Student: The target is the UPF0250 protein HMPREF9465_00657 from Betaproteobacteria: MNDNSKPQPDDLTPVMVFPMLNFPIKIMGLNQPEFPVAISELASGHFADFDKGTMTTALSKTGKYLALSIMVNAQSQEQLDNFYRALTAHPMVKVAL

The starting binder is an antibody Fv: VH: QVQLQESGPGLVKPSQTLSLTCSFSGFSISSSYLRIGWIRQPSGKGLEWLAHISTASIKNYNPSLKSRLTISKDTSKNQVSLKITSVTAADTAVYFCARMRHQQTYYDDWGQGTLVTVSS VL: DIQMTQSTSSLSASVGDRVTITCRASQDVDDFLSWYQQKPGKAVKLLIYYADNLESGVPSRFSGSGSGTDYTLTISSLQQEDFATYFCLQLLGFPFTFGQGTKLEIK

Co-folded model of the target and the binder:
């Protein structure tokens, strides 16, 4: 059958609707012991139900940088925006994704 | 088959606002965790990163241009737009959009670019 | 800002040659470095991500190496279709910054 319809979208991807549960955030900074603690404390201040047990870490190839991955339950766009703004302003954060 | 396509005005006069649109096929910005970035290249020169926006509407701007840039998305149209105010000849370039999947730090797919010329 | 420098703007080589293109960062970017190929009239193509990982569908003659501040892209046996401009990109910090590009010309 000749089909001139648009390409199909991804069928299994999440819809961006608040509250967004288990929203993944990646934060990169220098590999130092204060970094995971600082980010865990920052996340707890922004998300009342933040579970620090969701944090995982990965080293960069030479071990100089640490990538932190966390999961948050974002109740609103404003809450999420405020957290990313705080991450961007944080002296230990190189990039927040 | 993922595809990004830029569209723009072609010609813009100095002091006006340049508006660009990136359209997508093969994926949806409303149903995937990703970022769309804008990069430009003046003729015969290197690439300059301008801004990006995530599917959660998180934005970052190149600080050297931040006061003139506005990035936005329209999920119903599956598009991302960039506006650059108060343009000059220095804004003449090929403009690209590119995709970064969530939690990856590289651009995996790019558009072909659209030329914008700022001229009287 | 992290500056990326590709000191060679143009390079000539013959088909079959081994070609290296270098990129230097103003600070340690570790593996937050990617390489791209640009041909006139075509979308930019990702070649190498995280300094040394080959993107799916890219020929195995392409490889990346380096860490810290010095990085190389290597084409082990140059083909006619490799005539292009090559850019490095750092993604450790905002703004993301590119090298100036190296134009590869085939003799």

How does it sit?

Tutor: The structures and binding effects here all come from computation, not experiment. Numbering runs sequentially along each chain; H: and L: mark the binder's heavy and light chains, and target residues have no prefix.

H:Tyr33 lies against Pro14, Met16, Phe23 and Pro24, H:Ile58 against helical Leu80 and Tyr84, and H:Gln103 against Lys26. Light-chain aspartates meet the loop from Ser60 to Lys64, while L:Phe32 and L:Leu92 touch Tyr65.

Student: What does L:Asp30Ser do?

Tutor: Predicted binding is much weaker. The aspartate hydrogen-bonds to Ser60, Thr62 and the backbone of Lys61 and Thr62, whereas serine only rests on Tyr65. The binder shifts and L:Asp28 loses its salt bridge to Lys64, suggesting that the carboxylate helps hold this particular pose.

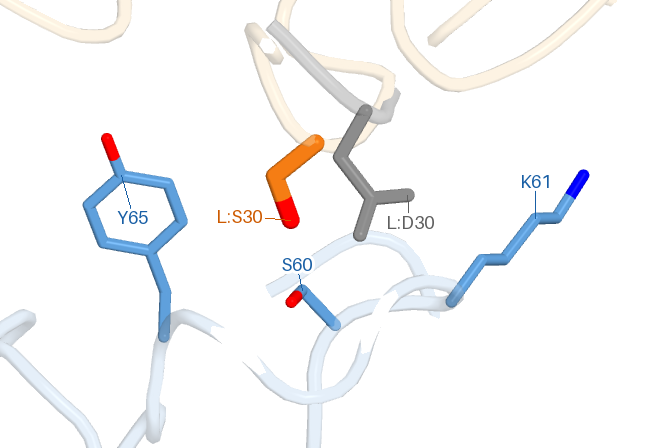
L:Asp30Ser near Ser60, Lys61 and Tyr65, with the old binder overlaid on the new pose (old side chain gray, new orange, target blue). Each close-up shows one of several predicted models, with close polar atoms joined by dashes; the text goes by what most predictions agree on, which may be fewer bonds.

Student: And L:Phe96Gln?

Tutor: Predicted binding is essentially unchanged. Neither side chain has a steady target contact, and losing L:Phe94's contact with Val95 and L:Asp31's bond to Lys61 has no evident cost.

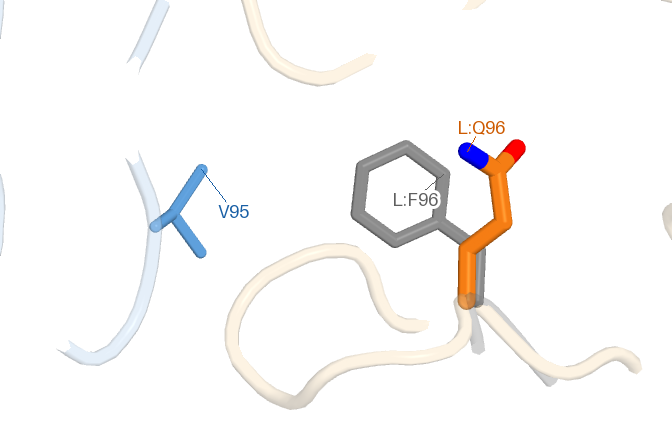
L:Phe96Gln near Val95.

Student: What about H:His102Leu with L:Gly93Trp?

Tutor: They are predicted to destabilize the complex greatly. Both positions gain packing, leucine on Phe23 and Pro24, tryptophan on Tyr65 and Lys94, but the pose moves and H:Gln103 stops packing against Lys26. Neither mutation can be blamed alone.

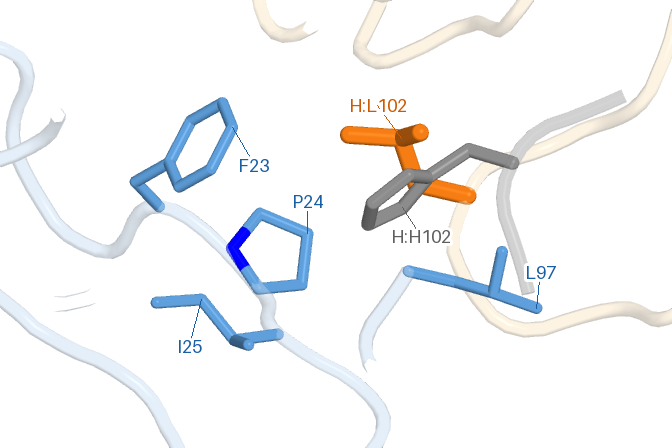
H:His102Leu near Phe23 and Pro24.

Student: How does H:Thr105Asn fare?

Tutor: It is predicted to stabilize the complex and becomes the running best. Threonine only grazes Leu97; asparagine hydrogen-bonds to Lys26 and lies against Met28, while H:Met100 settles onto Leu97. The longer amide probably reaches a polar partner that threonine misses.

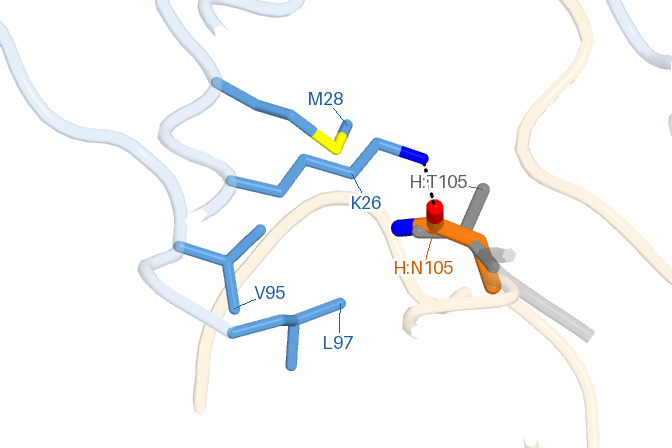
H:Thr105Asn near Lys26, Met28 and Leu97.

Student: Suppose we add H:Ile58Val and H:Gln103Arg?

Tutor: That candidate is expected to be a weaker binder. Valine still meets Leu80 and Tyr84. Arginine keeps Lys26 but loses glutamine's hydrogen bonds to the backbone of Pro24 and Leu97, a plausible cause, though the mutations are not separated.

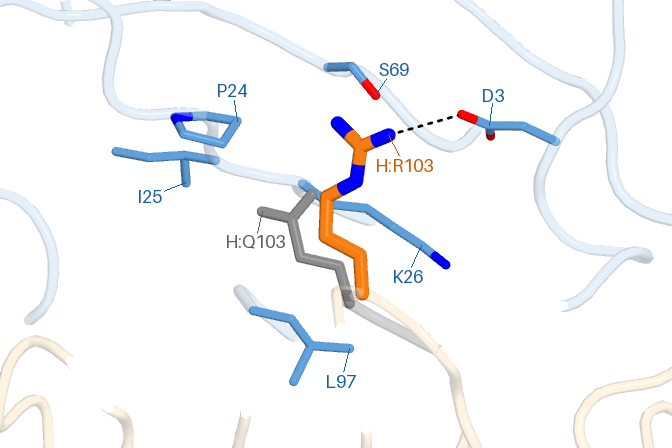
H:Gln103Arg near Pro24, Lys26 and Leu97.

Student: And H:Ser31Thr?

Tutor: Predicted binding stays level. Both small hydroxyl side chains merely brush Leu12 and Thr13, with threonine also skimming Pro14.

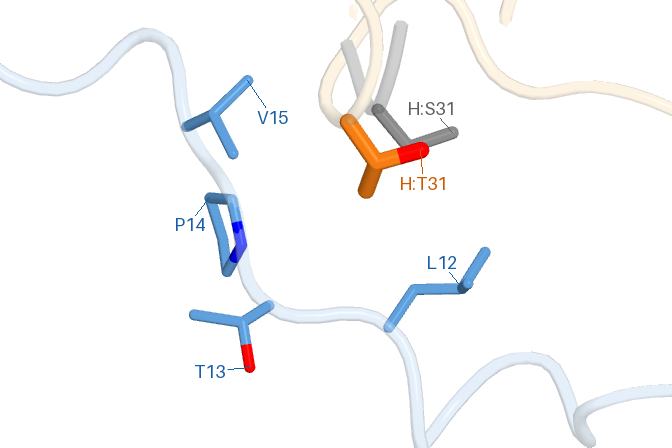
H:Ser31Thr near Leu12, Thr13 and Pro14.

Student: What about its neighbor, H:Ser30Thr?

Tutor: It is expected to bind about as well as the running best. A glancing contact with Met16 becomes firmer, presumably through the added methyl, without a clear benefit.

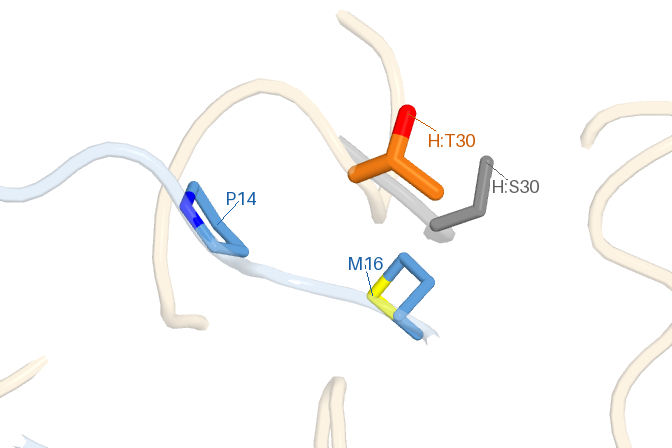
H:Ser30Thr near Pro14 and Met16.

Student: What does L:Val29Thr do?

Tutor: The complex is predicted to be about as stable. Valine's faint contact with Tyr65 disappears, so there seems little to lose.

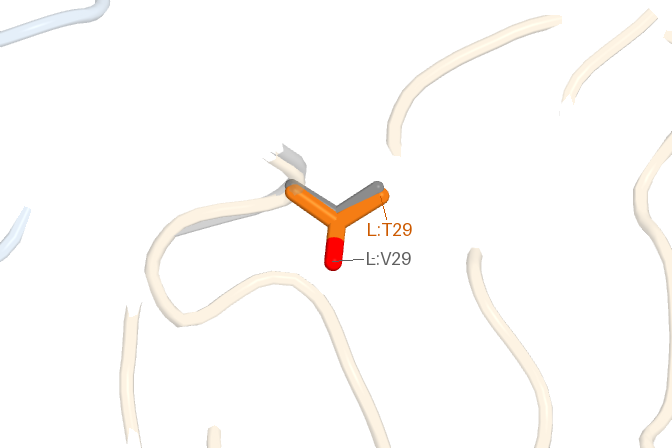
L:Val29Thr, with no target residue close enough to draw.

Student: And H:Ser31Gln with H:His102Leu?

Tutor: Predicted binding is weaker. Glutamine hydrogen-bonds to Thr13 through its own backbone, and leucine trades histidine's Pro7 contact for Phe23. However, H:Met100 leaves Leu97, and H:Gln103 loses its Pro24 bond and Lys26 packing. Those losses may outweigh the gains.

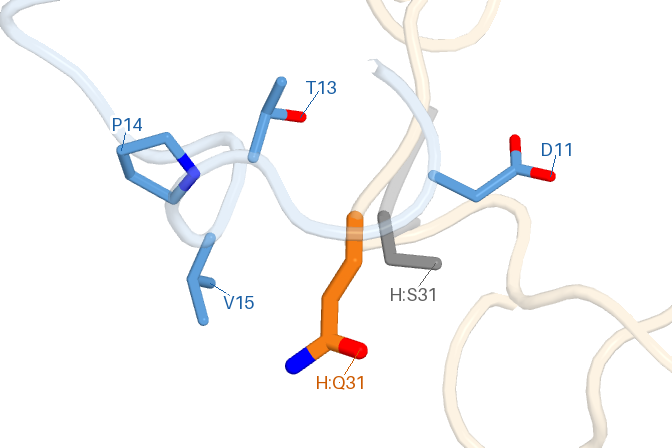
H:Ser31Gln near Asp11, Thr13 and Pro14.

Student: How about L:Tyr49Val?

Tutor: Expected binding is similar. This framework tyrosine only skims Lys6, and valine makes no lasting contact.

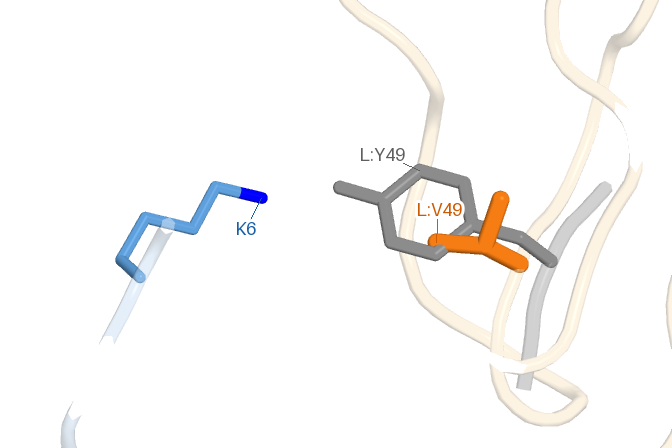
L:Tyr49Val near Lys6.

Student: What happens with H:Arg35Val and L:Phe94Lys?

Tutor: This candidate is expected to be a much weaker binder. Arginine's packing on Leu97 and phenylalanine's on Val95 both vanish. The pose changes, parting H:Ala56 from Gln77 and H:Ile58 from Leu80. Valine may be too short, and lysine too polar, for these nonpolar partners.

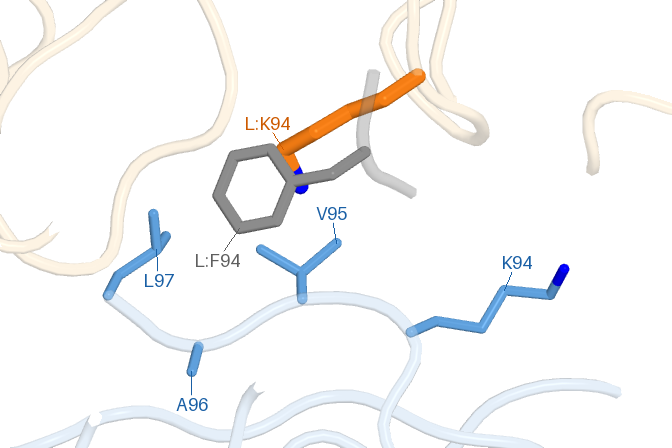
L:Phe94Lys near Lys94, Val95 and Leu97.

Student: And H:Ala56Glu with L:Tyr49Arg?

Tutor: The pair is predicted to destabilize the complex. Glutamate keeps alanine's contacts with Met20, Phe23 and Gln77 and adds Met16, while arginine finds no steady partner. The binder moves and H:Thr55 loses Met16, but the contacts offer no clear explanation.

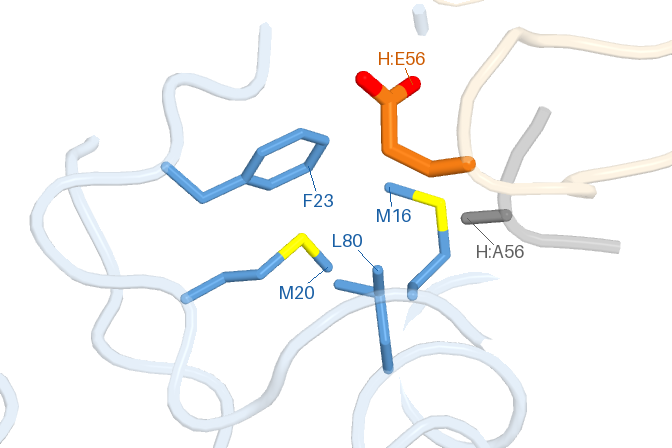
H:Ala56Glu near Met16, Met20 and Phe23.

Student: What about H:Gln103Ile with L:Tyr50Leu?

Tutor: Predicted binding is far weaker. Isoleucine still touches Lys26, but its side chain cannot hydrogen-bond to Pro24 or Leu97, and leucine loses tyrosine's contact with Asn4. In the shifted pose, L:Asp30 also loses its bonds to the target backbone. Removing the glutamine amide may again contribute.

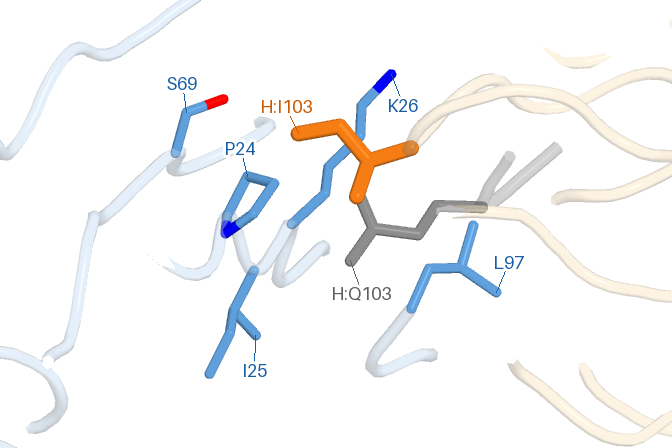
H:Gln103Ile near Pro24, Lys26 and Leu97.

Student: And L:Leu92Ile with L:Phe94Leu?

Tutor: Predicted stability hardly changes. Isoleucine keeps Tyr65 and exchanges Lys94 for Met28, while leucine touches Val95 more loosely. At Lys64, L:Asp28 loses its salt bridge but L:Asp30 gains a bond to the backbone, perhaps an even trade.

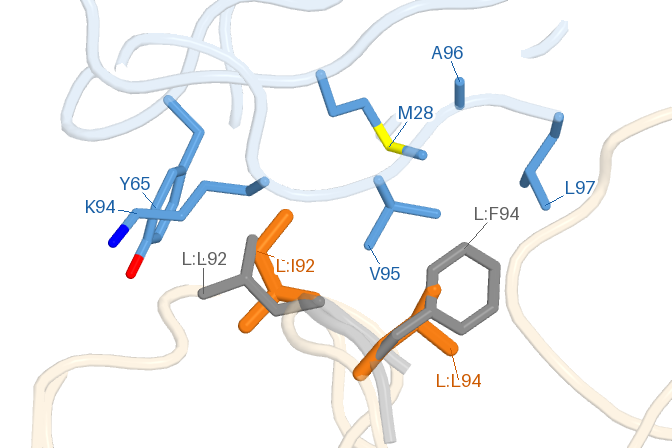
L:Leu92Ile and L:Phe94Leu near Met28, Tyr65, Lys94 and Val95.

Student: How does L:Glu55Arg fare?

Tutor: Predicted binding is about the same, although the charge reversal removes a salt bridge with Lys6. That pairing, near the target's N-terminus, apparently contributes little.

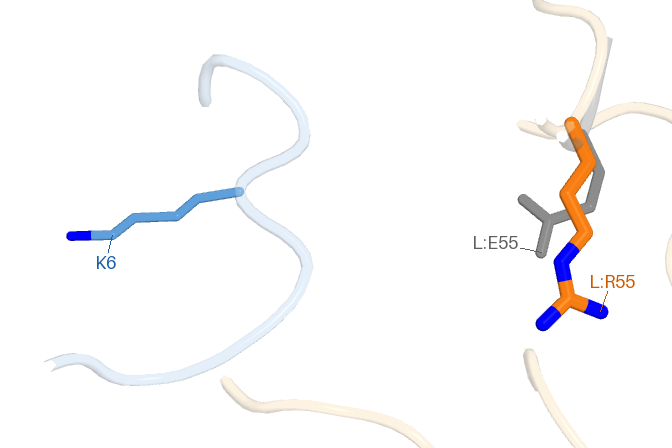
L:Glu55Arg near Lys6.

Student: And L:Tyr49Ala?

Tutor: No real change in binding is predicted. As with valine, only a marginal contact with Lys6 goes, so the ring appears dispensable.

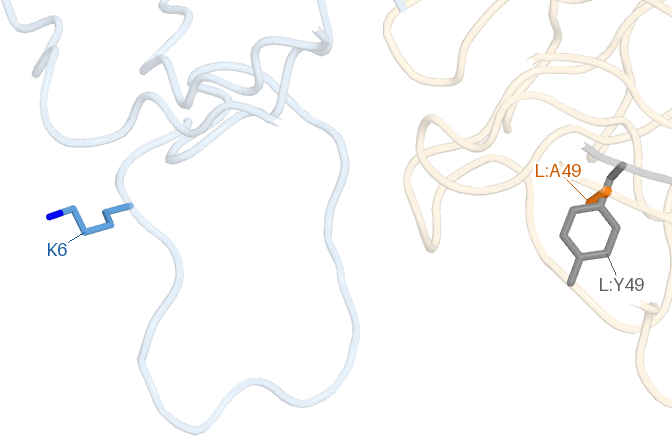
L:Tyr49Ala near Lys6.

Student: What do L:Asp30Tyr and L:Phe94Trp do?

Tutor: They are predicted to destabilize the complex severely. Tyrosine lies against Leu30, Tyr65 and Lys94 but gives up aspartate's hydrogen bonds, and tryptophan loses Val95. The pose shifts, loosening L:Asp28 from Lys64 and Tyr65. The added bulk may be hard to accommodate.

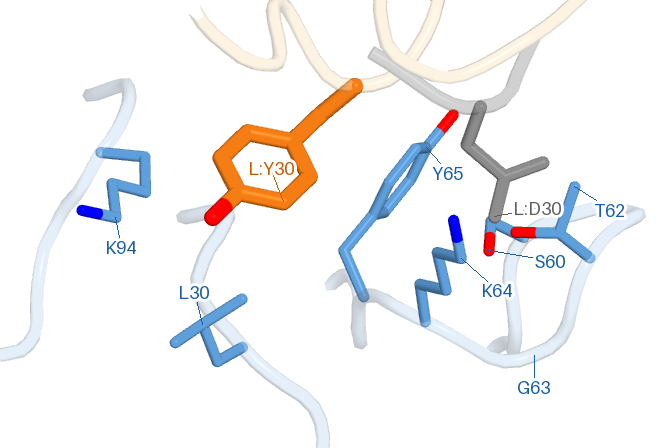
L:Asp30Tyr near Leu30, Thr62, Tyr65 and Lys94.

Student: And H:Met100Thr with L:Asp30Gly?

Tutor: Predicted binding is stronger, making this the running best. Locally both lose contacts: threonine leaves Leu97, and glycine replaces aspartate's hydrogen bonds with light touches on Met1, Met28, Ser60 and Tyr65. But the binder resettles, with H:Ser28 bonding to the backbone of Pro14 and H:Ser30 pairing backbones with Met16. The new pose probably explains the gain, which cannot be assigned to either mutation alone.

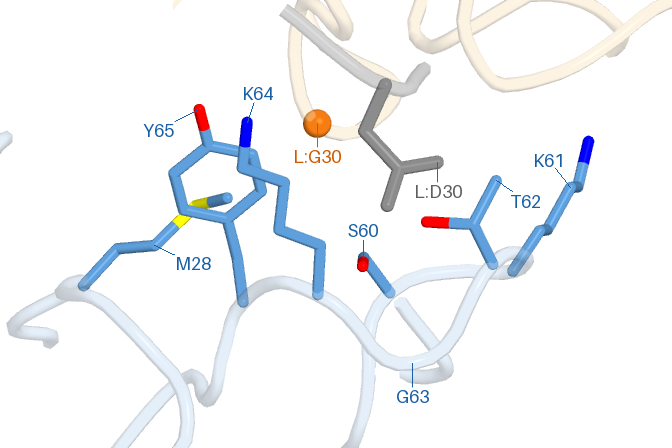
L:Asp30Gly near Met28, Ser60, Thr62 and Tyr65.

Student: Which design comes out best overall?

Tutor: That one, which carries H:Met100Thr, H:Thr105Asn and L:Asp30Gly and is expected to be a stronger binder than the start: VH: QVQLQESGPGLVKPSQTLSLTCSFSGFSISSSYLRIGWIRQPSGKGLEWLAHISTASIKNYNPSLKSRLTISKDTSKNQVSLKITSVTAADTAVYFCARTRHQQNYYDDWGQGTLVTVSS VL: DIQMTQSTSSLSASVGDRVTITCRASQDVGDFLSWYQQKPGKAVKLLIYYADNLESGVPSRFSGSGSGTDYTLTISSLQQEDFATYFCLQLLGFPFTFGQGTKLEIK

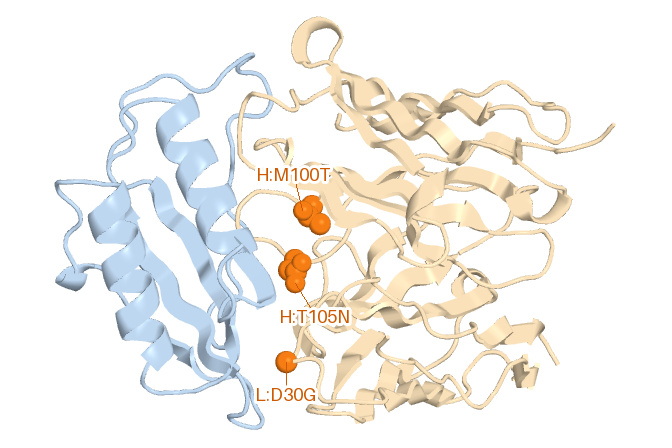
The final complex, target pale blue and binder pale orange, with side chains that differ from the start as orange spheres.

Student: So what does this target want from a binder?

Tutor: The predictions favor nonpolar packing combined with well-placed polar groups. In the final pose, aromatic H:Tyr33 covers Met16, Phe23, Leu80 and Tyr84 and hydrogen-bonds to Gln77 and Asp81. Aliphatic H:Ile58 lies along that helix, and H:His102 bonds to Tyr84 and the Pro24 backbone. Hydrophobic L:Phe32 and L:Leu92 cover Met28, Val95 and Tyr65, while L:Asp28, L:Asp31 and L:Asp52 engage the loop carrying Lys61 and Lys64. Much of this rests on modelled contacts alone.

Asparagine at H:105 is the only isolated predicted gain, although it ends up against Leu97 rather than Lys26. The predictions also favor keeping H:His102 and H:Gln103, and disfavor lysine or tryptophan at L:94, though that evidence comes from paired mutations. L:30 depends on context: serine alone and tyrosine with L:Phe94Trp are best avoided, yet glycine with H:Met100Thr is favored. Single changes at H:30, H:31, L:49 and L:55 make little predicted difference, and extra packing is not favored when it disturbs established contacts.